Substitutions in a minibinder against RuvC

The target is the Holliday junction resolvase RuvC from Herpetosiphon.

Target sequence: MILALDISAANLGMVVFERATARVVEHAHLDLDARRCTPKQRIILAVQSCQQWLRDYPKLVECVINAPLPKTQPADLIACQRIVGALIGLIYGTGLPVTEISLATAKRQLIGHQYTDRASLMLAAAMYFDADYSEYEASALALIVGYNQELFKRNKQQVADMRHFALLKA

Starting binder sequence: MRFRITLRRGPDGRREAIVELLDDDSERARAVARNLKEIFDGKTPEEVLEFLAGFLFPYSEVLVVRESEGPEATTLDVEIRPFSLN

The two are predicted to dock like this:
């Protein structure tokens, strides 16, 4: 099982994915917005939720998270990295490895084209993982796809050939 | 999953999309219909066909079964066939 976390100052997307069955085992979104949470409460909520899932899913063997955005405003970056540091510390304490990957690249890999707007992301997640996911859950699923590219990879020629046959007008 | 996409102008003169499920009422099909509506709102029929033609999901086949153009609306019957990993 793989834990995927899409971590920001205002939102946490969480997914447990089982590679052997290619299934989403659990998904959640935490609203950490400043209107709901103090900075301390954001860390507490994130840690408590992640800790609960680490207890609930003892078959977890690895974690994937989003890499920091290079152009993030300093205040937002600090707020986000405090949450990241707390979560990484927790996860390492259980003996799990953590890998950081580009969320922007991972979104493109899930969607299959360069445009990564919210509706396209949620559409691709629903199509592939057979449920209704929020934007932040769909982002965590993009991390799963980006982390497991060989499992989700399509032959470029097969995709091009299918585009040729996929649209028929009546 | 089969959808009927109606592209018309709403009462305010803006282009709108109406996406109806034809044969599947799963959680996935409802999520797809909702997100297709959001993507296609404000789009011309040509832009919608370009999205369908140019943006194949790596996990599905997309088939336009019927296109019908009327004076007030364009209607597309679309079938989306998800691929399986297994």
């Amino acid at each position: 099982m793989i834990l995927a976390l899409d971590i920001s100052a205002a939102n946490l997307g969480m997914v447990v994915f089982e590679r052997a069955t290619a299934r989403v085992v659990e998904h959640a979104h935490l609203d950490l917005d400043a209107r709901r949470c103090t900075p301390k409460q954001r860390i507490i909520l994130a840690v408590q939720s992640c800790q609960q899932w680490l207890r609930d899913y003892p078959k977890l063997v690895e974690c994937v998270i989003n890499a920091p955005l290079p152009k993030t405003q300093p205040a937002d970056l600090i707020a986000c990295q405090r949450i990241v540091g707390a979560l990484i510390g927790l996860i390492y304490g259980t003996g799990l490895p953590v890998t950081e990957i580009s969320l922007a690249t991972a979104k493109r890999q899930l969607i299959g084209h360069q445009y990564t707007d919210r509706a396209s992301l949620m559409l691709a997640a629903a199509m592939y993982f057979d449920a209704d996911y929020s934007e932040y859950e769909a982002s965590a699923l993009a991390l799963i796809v980006g982390y497991n590219q060989e499992l989700f990879k399509r032959n470029k020629q097969q995709v091009a050939d299918m585009r040729h046959f996929a649209l028929l007008k009546a | 999953m089969r959808f009927r996409i109606t592209l018309r102008r709403g009462p305010d003169g803006r282009r709108e999309a109406i996406v109806e499920l034809l044969d599947d009422d799963s959680e996935r099909a409802r999520a797809v219909a909702r997100n297709l509506k959001e993507i296609f709102d404000g789009k011309t029929p040509e832009e919608v066909l370009e999205f369908l033609a140019g943006f194949l999901f790596p996990y599905s086949e997309v088939l336009v079964v019927r296109e019908s153009e009327g004076p007030e609306a364009t209607t597309l019957d679309v079938e989306i066939r998800p691929f399986s990993l297994n």

All structures and binding outcomes here are computed predictions, not measurements.

Candidate 1 makes the binder substitutions Glu27Asp, Arg34Lys, Ile39Ser and Leu56Tyr. The outcome is a large predicted loss of binding, with no reliable placement of the binder. In the starting design, Glu27 and Arg34 engage target Asp132, and Ile39 rests on target Ala119. Shortening all three may weaken the first helix's grip, though their effects cannot be separated from that of Leu56Tyr.

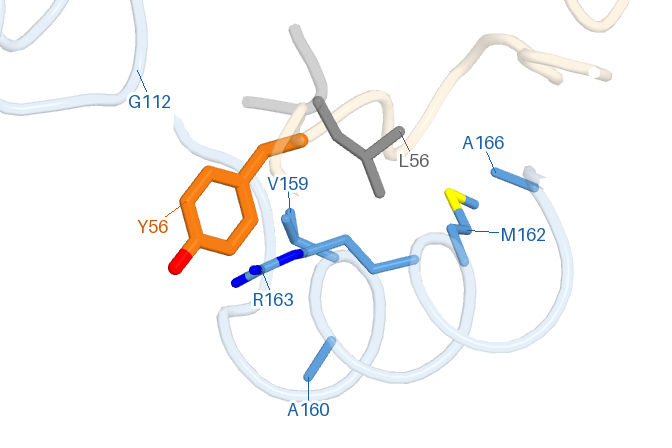
Leu56Tyr, overlaid on the earlier pose near target Val159, Met162 and Arg163, with the old side chain gray, the new one orange and target residues blue. Throughout, dashed lines are the polar contacts of just the one model drawn; the description keeps to bonds found in a majority of the models.

The short version for candidate 2, Leu36Val with Phe57Leu: likely worse binding. Val36 still meets target Leu123, and Leu57 reaches target Arg163, but binder Met1 and Arg28 lose their packing against target Met127 and Ala126. Those losses may outweigh the new contact.

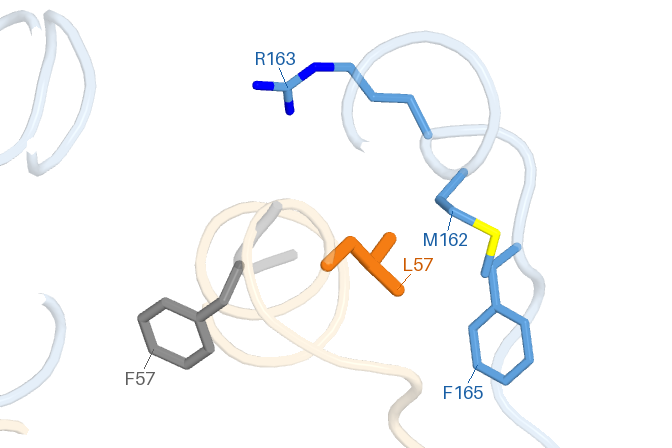
Phe57Leu near target Met162, Arg163 and Phe165, with the old binder overlaid on the new pose.

Following Met1Ile, Glu27Ser, Gly54Glu and Val64Ala in candidate 3, the modelled complex is about equally stable. The binder shifts, and Glu54 forms a salt bridge with target Arg163, while positions 1 and 64 let go of target Met127 and Leu167. Gains and losses appear to cancel, and the substitutions are not kept.

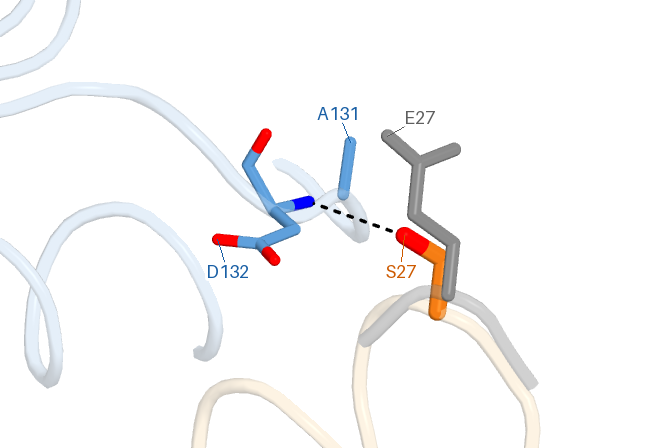
Glu27Ser beside target Ala131 and Asp132.

Relative to the running best, Glu27Ser and Asn35Ala in candidate 4 make the predicted interaction weaker. Position 27 loses its hydrogen bond to the backbone of target Asp132, and the small Ala35 keeps target Leu123 but no longer reaches Met122. Thinner contact along the first helix is a plausible cause.

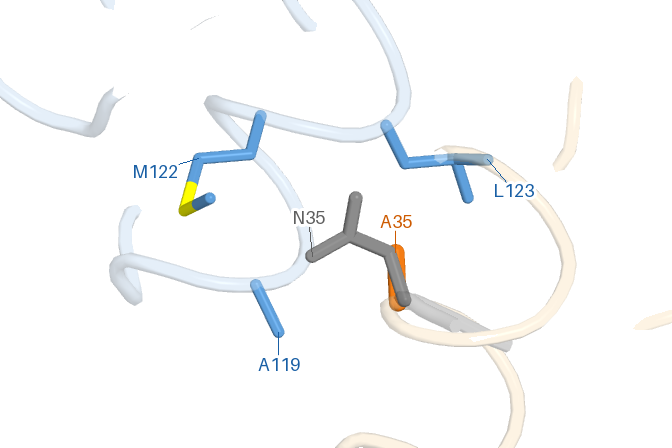
Asn35Ala beside target Ala119, Met122 and Leu123.

When candidate 5 introduces Glu27Arg and Glu38Arg, predicted binding declines sharply. Both reverse a charge. Arg27 only grazes the target, and position 38 trades its salt bridge with target Arg118 for one with Asp132. An acid probably suits the site beside target Arg118 better. The starting design remains the running best.

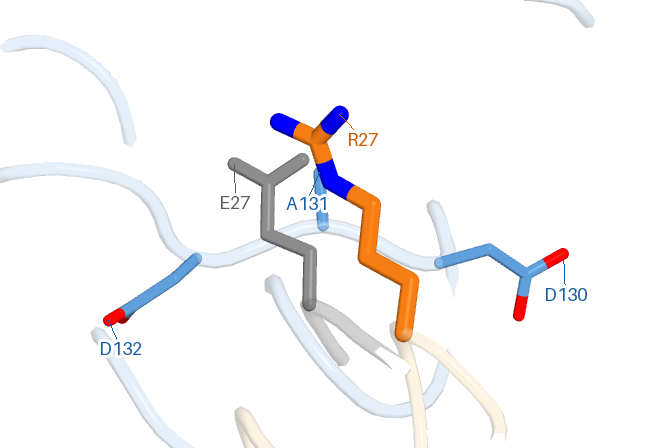
Glu27Arg beside target Asp130, Ala131 and Asp132.

Bottom line on candidate 6, Tyr59Phe with Glu67Leu: improved predicted binding. Without its hydroxyl, ring 59 gives up a hydrogen bond to the backbone of target Leu110 and settles against target Ala124, Met127 and Tyr128, a largely nonpolar patch suited to phenylalanine. Position 67, previously without a steady partner, makes backbone hydrogen bonds with target Leu168 and Ala170, as neighboring strands do in a sheet. Either change could drive the gain, and both are carried forward.

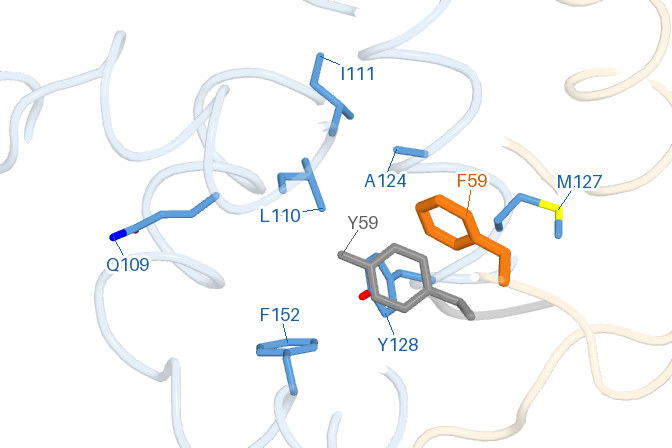
Tyr59Phe among target Leu110, Ala124, Met127 and Tyr128.

The outcome of candidate 7, with Ala53Pro, Pro58Gln, Ser60Ala and Val65Ile, is a predicted gain in binding. Position 58 exchanges packing on target Val159 for a hydrogen bond to the backbone of Ile111, and the binder backbone at 57 and 60 bonds to target Arg163. Pro53 and Ile65 keep their predecessors' contacts, so the new hydrogen bonds may explain the gain. This becomes the running best.

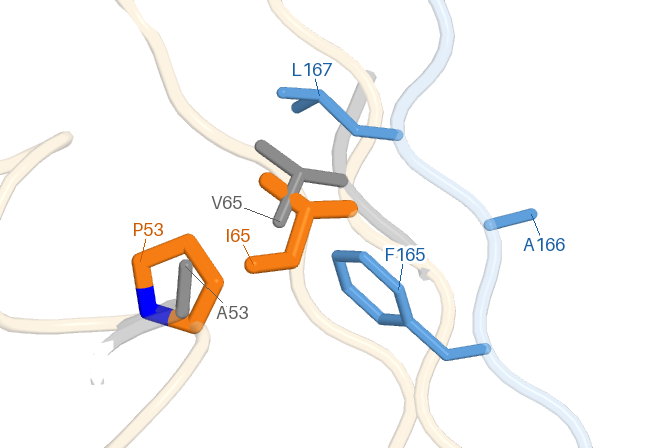
Val65Ile and Ala53Pro beside target Phe165, Ala166 and Leu167.

In short, candidate 8, Asn35Gln with Leu67Ile, is expected to bind worse. The longer Gln35 loses target Ala119. Ile67 preserves the backbone pairing but leans on target Leu167 instead of Lys169. Binder Phe55 and Phe57 also lose contacts, suggesting that even conservative changes can disturb packing elsewhere.

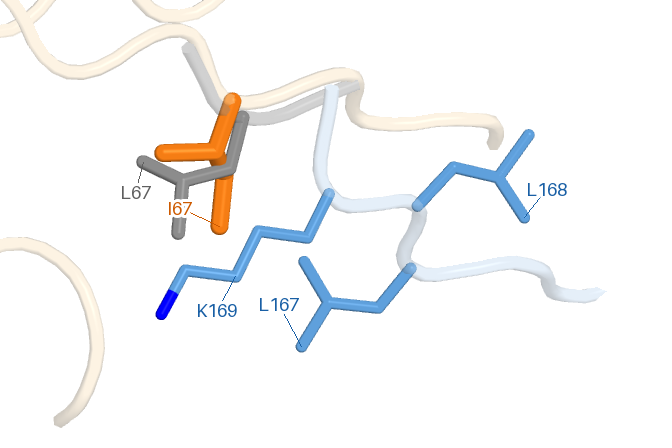
Leu67Ile beside target Leu167, Leu168 and Lys169.

Following Phe57Gln and Val64Leu in candidate 9, the modelled complex is far less stable. Phe57 lies against target Arg163, His164 and Phe165, whereas Gln57 merely brushes Met162. Leu64 loses target Ala166, and the binder shifts. The aromatic ring probably helps anchor the binder against this target strand.

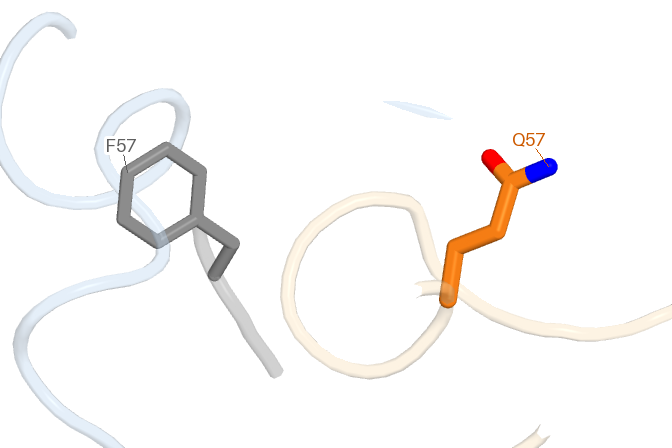
Phe57Gln, with the old binder overlaid on the new pose.

Relative to the running best, Phe51Leu, Phe57Tyr, Leu63Phe and Ser68Ile in candidate 10 make the predicted interaction much weaker. Tyr57 retains only packing on target Arg163. Backbone pairing breaks between binder 63 and target Ala166, and between binder Glu61 and target His164. Added bulk at 57 or 63 may pry the strands apart.

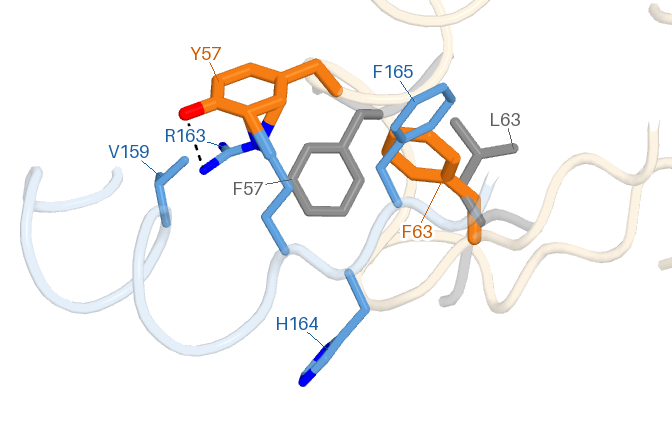
Leu63Phe and Phe57Tyr near target Arg163, His164 and Phe165.

When candidate 11 introduces Glu27Lys, Arg28Phe, Phe57Gln and Phe59Trp, predicted binding declines steeply. Phe28 still touches target Asp130 but cannot replace arginine's salt bridge. Gln57 again loses the target stretch from Arg163 to Phe165, and the larger Trp59 loses target Ala124. Any of these could contribute.

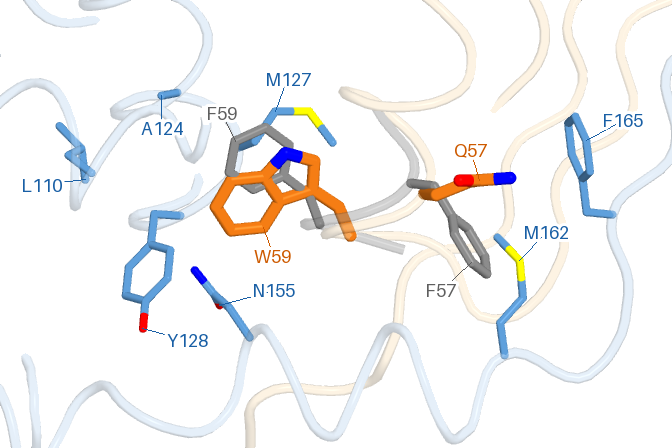
Phe59Trp and Phe57Gln near target Met127, Tyr128, Met162 and Phe165.

Bottom line on candidate 12, Ala31Glu with Phe59Lys: much poorer predicted binding. No dependable complex emerges, so the explanation rests on the old contacts. Lys59 would put a charge into the target's nonpolar patch, and Glu31 would place an acid against target Asp132.

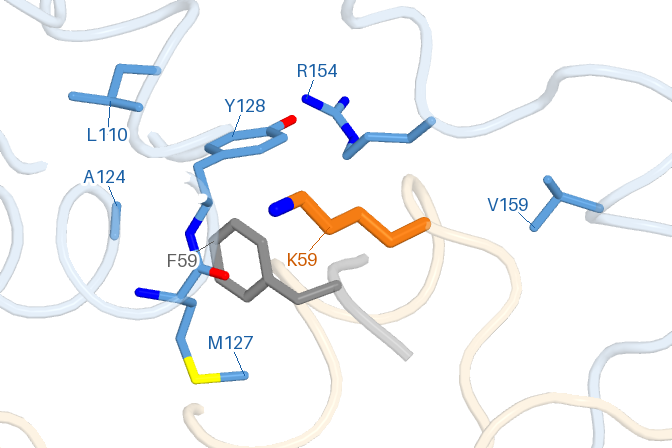
Phe59Lys, overlaid on the earlier pose near target Ala124, Met127 and Tyr128.

The outcome of candidate 13, with Arg28Asp, Phe59Val, Ala60Val and Leu63Val, is a large predicted loss of binding, and the binder's position is uncertain. Asp28 would face the like charge of target Asp130, while valines at 59 and 63 may be too short to pack well against target Tyr128 and Phe165.

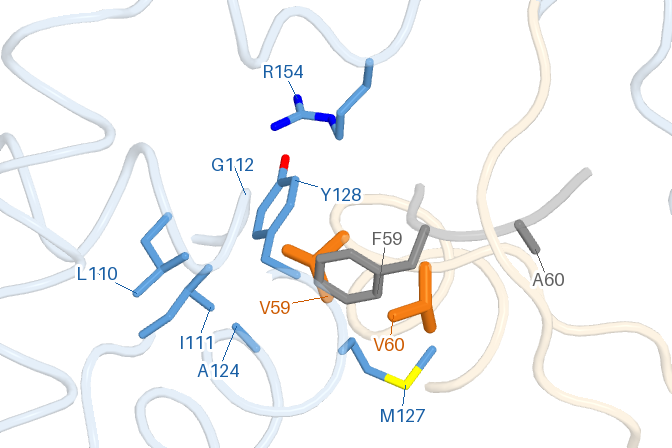
Phe59Val and Ala60Val, overlaid on the earlier pose near target Leu110, Met127 and Tyr128.

The short version for candidate 14, with Arg28Gln, Arg34Lys, Phe55Tyr and Phe59Lys: far worse predicted binding, without a trustworthy bound arrangement. Gln28 lacks the charge that pairs with target Asp130. The changes at 55 and 59 add polarity where phenylalanines cover target Ile111, Leu123 and Met127, probably at a cost to hydrophobic packing.

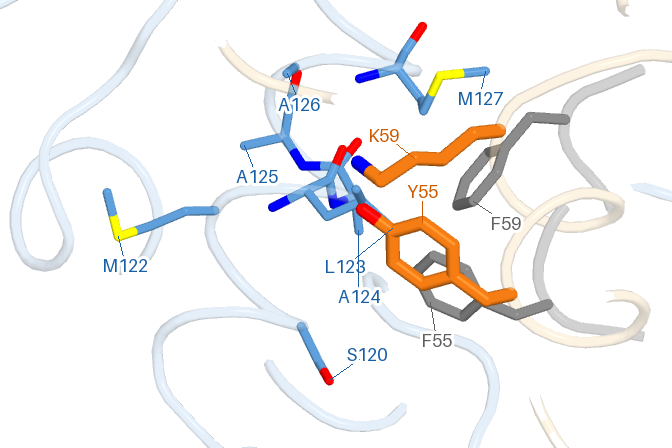
Phe55Tyr and Phe59Lys, overlaid on the earlier pose near target Ser120, Leu123 and Met127.

Following Glu27Pro, Phe40Leu, Val64Ile and Glu72Arg in candidate 15, the modelled complex is more stable. Pro27 only skims target Ala131 and Asp132, so glutamate's hydrogen bond appears dispensable. Position 64 moves from target Ala166 to His164, while 40 and 72 have no steady target partner before or after. Binder Phe55 swaps target Ile111 for His113, and Gln58 adds a hydrogen bond to the backbone of target Gly112. The contacts do not reveal which substitution helps, and all four enter the running best.

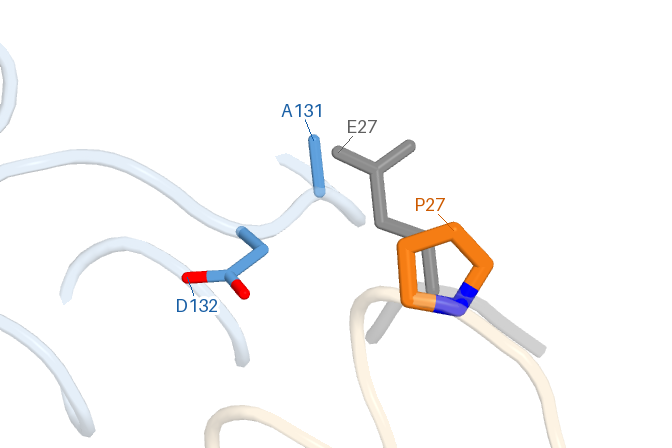
Glu27Pro beside target Ala131 and Asp132.

Relative to the running best, Arg28Tyr, Glu38Leu, Phe55Trp and Phe59Asn in candidate 16 make the predicted interaction far weaker, and the binder cannot be placed with confidence. The substitutions remove the charges that pair with target Asp130 and Arg118, enlarge ring 55 and make position 59 small and polar, probably undermining several anchors together.

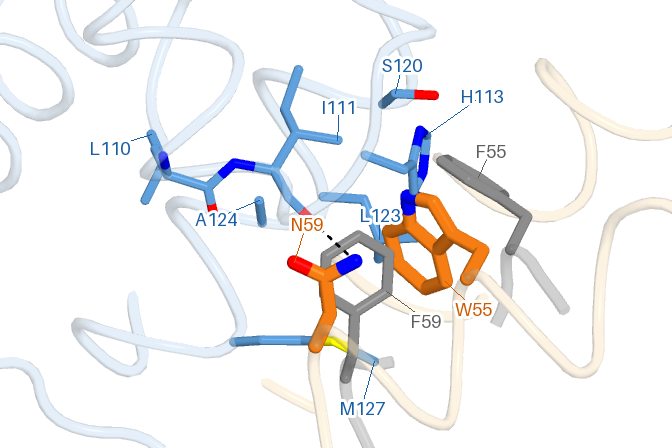
Phe59Asn and Phe55Trp, overlaid on the earlier pose near target His113, Leu123 and Met127.

The best design overall is candidate 15, which also carries the substitutions of candidates 6 and 7. It is predicted to bind far better than the starting design, and its interface is modelled with confidence.

Final binder sequence: MRFRITLRRGPDGRREAIVELLDDDSPRARAVARNLKEILDGKTPEEVLEFLPGFLFQFAEVLIIRLSEGPRATTLDVEIRPFSLN

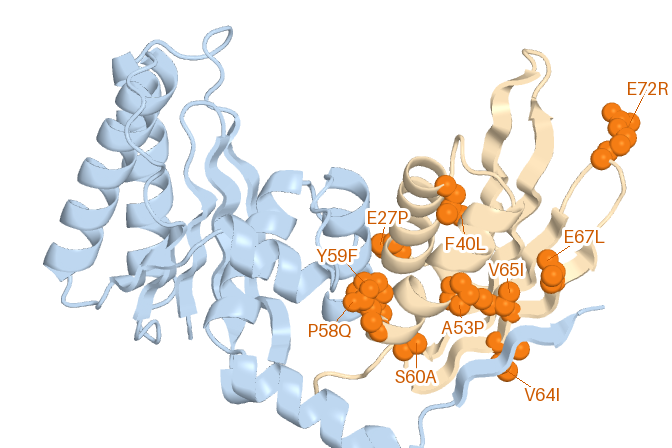
The final complex, with the target pale blue, the binder pale orange and side chains that differ from the start as orange spheres.

The predictions favor a binder with phenylalanines at 55, 57 and 59. Phe55 covers target His113, Ser120 and Leu123, Phe57 lies along target Arg163 to Phe165, and Phe59 fills the patch around target Met127 and Tyr128. Next to them, binder residues 61 to 67 pair through the backbone with target His164 to Ala170, with aliphatic side chains at 63, 64, 65 and 67, while the amide of Gln58 bonds to the backbone of target Ile111 and Gly112.

On the first helix, the predictions favor complementary charges: Arg28 for target Asp130, Arg34 for target Asp132 and Glu38 for target Arg118. Between them sit a small Ala31 and the packing residues Val32, Asn35 and Leu36. The changes to avoid, all seen only in combination, are removing or reversing those charges, replacing any of the three phenylalanines, even with another aromatic residue, and adding bulk at 63 beside the paired strands.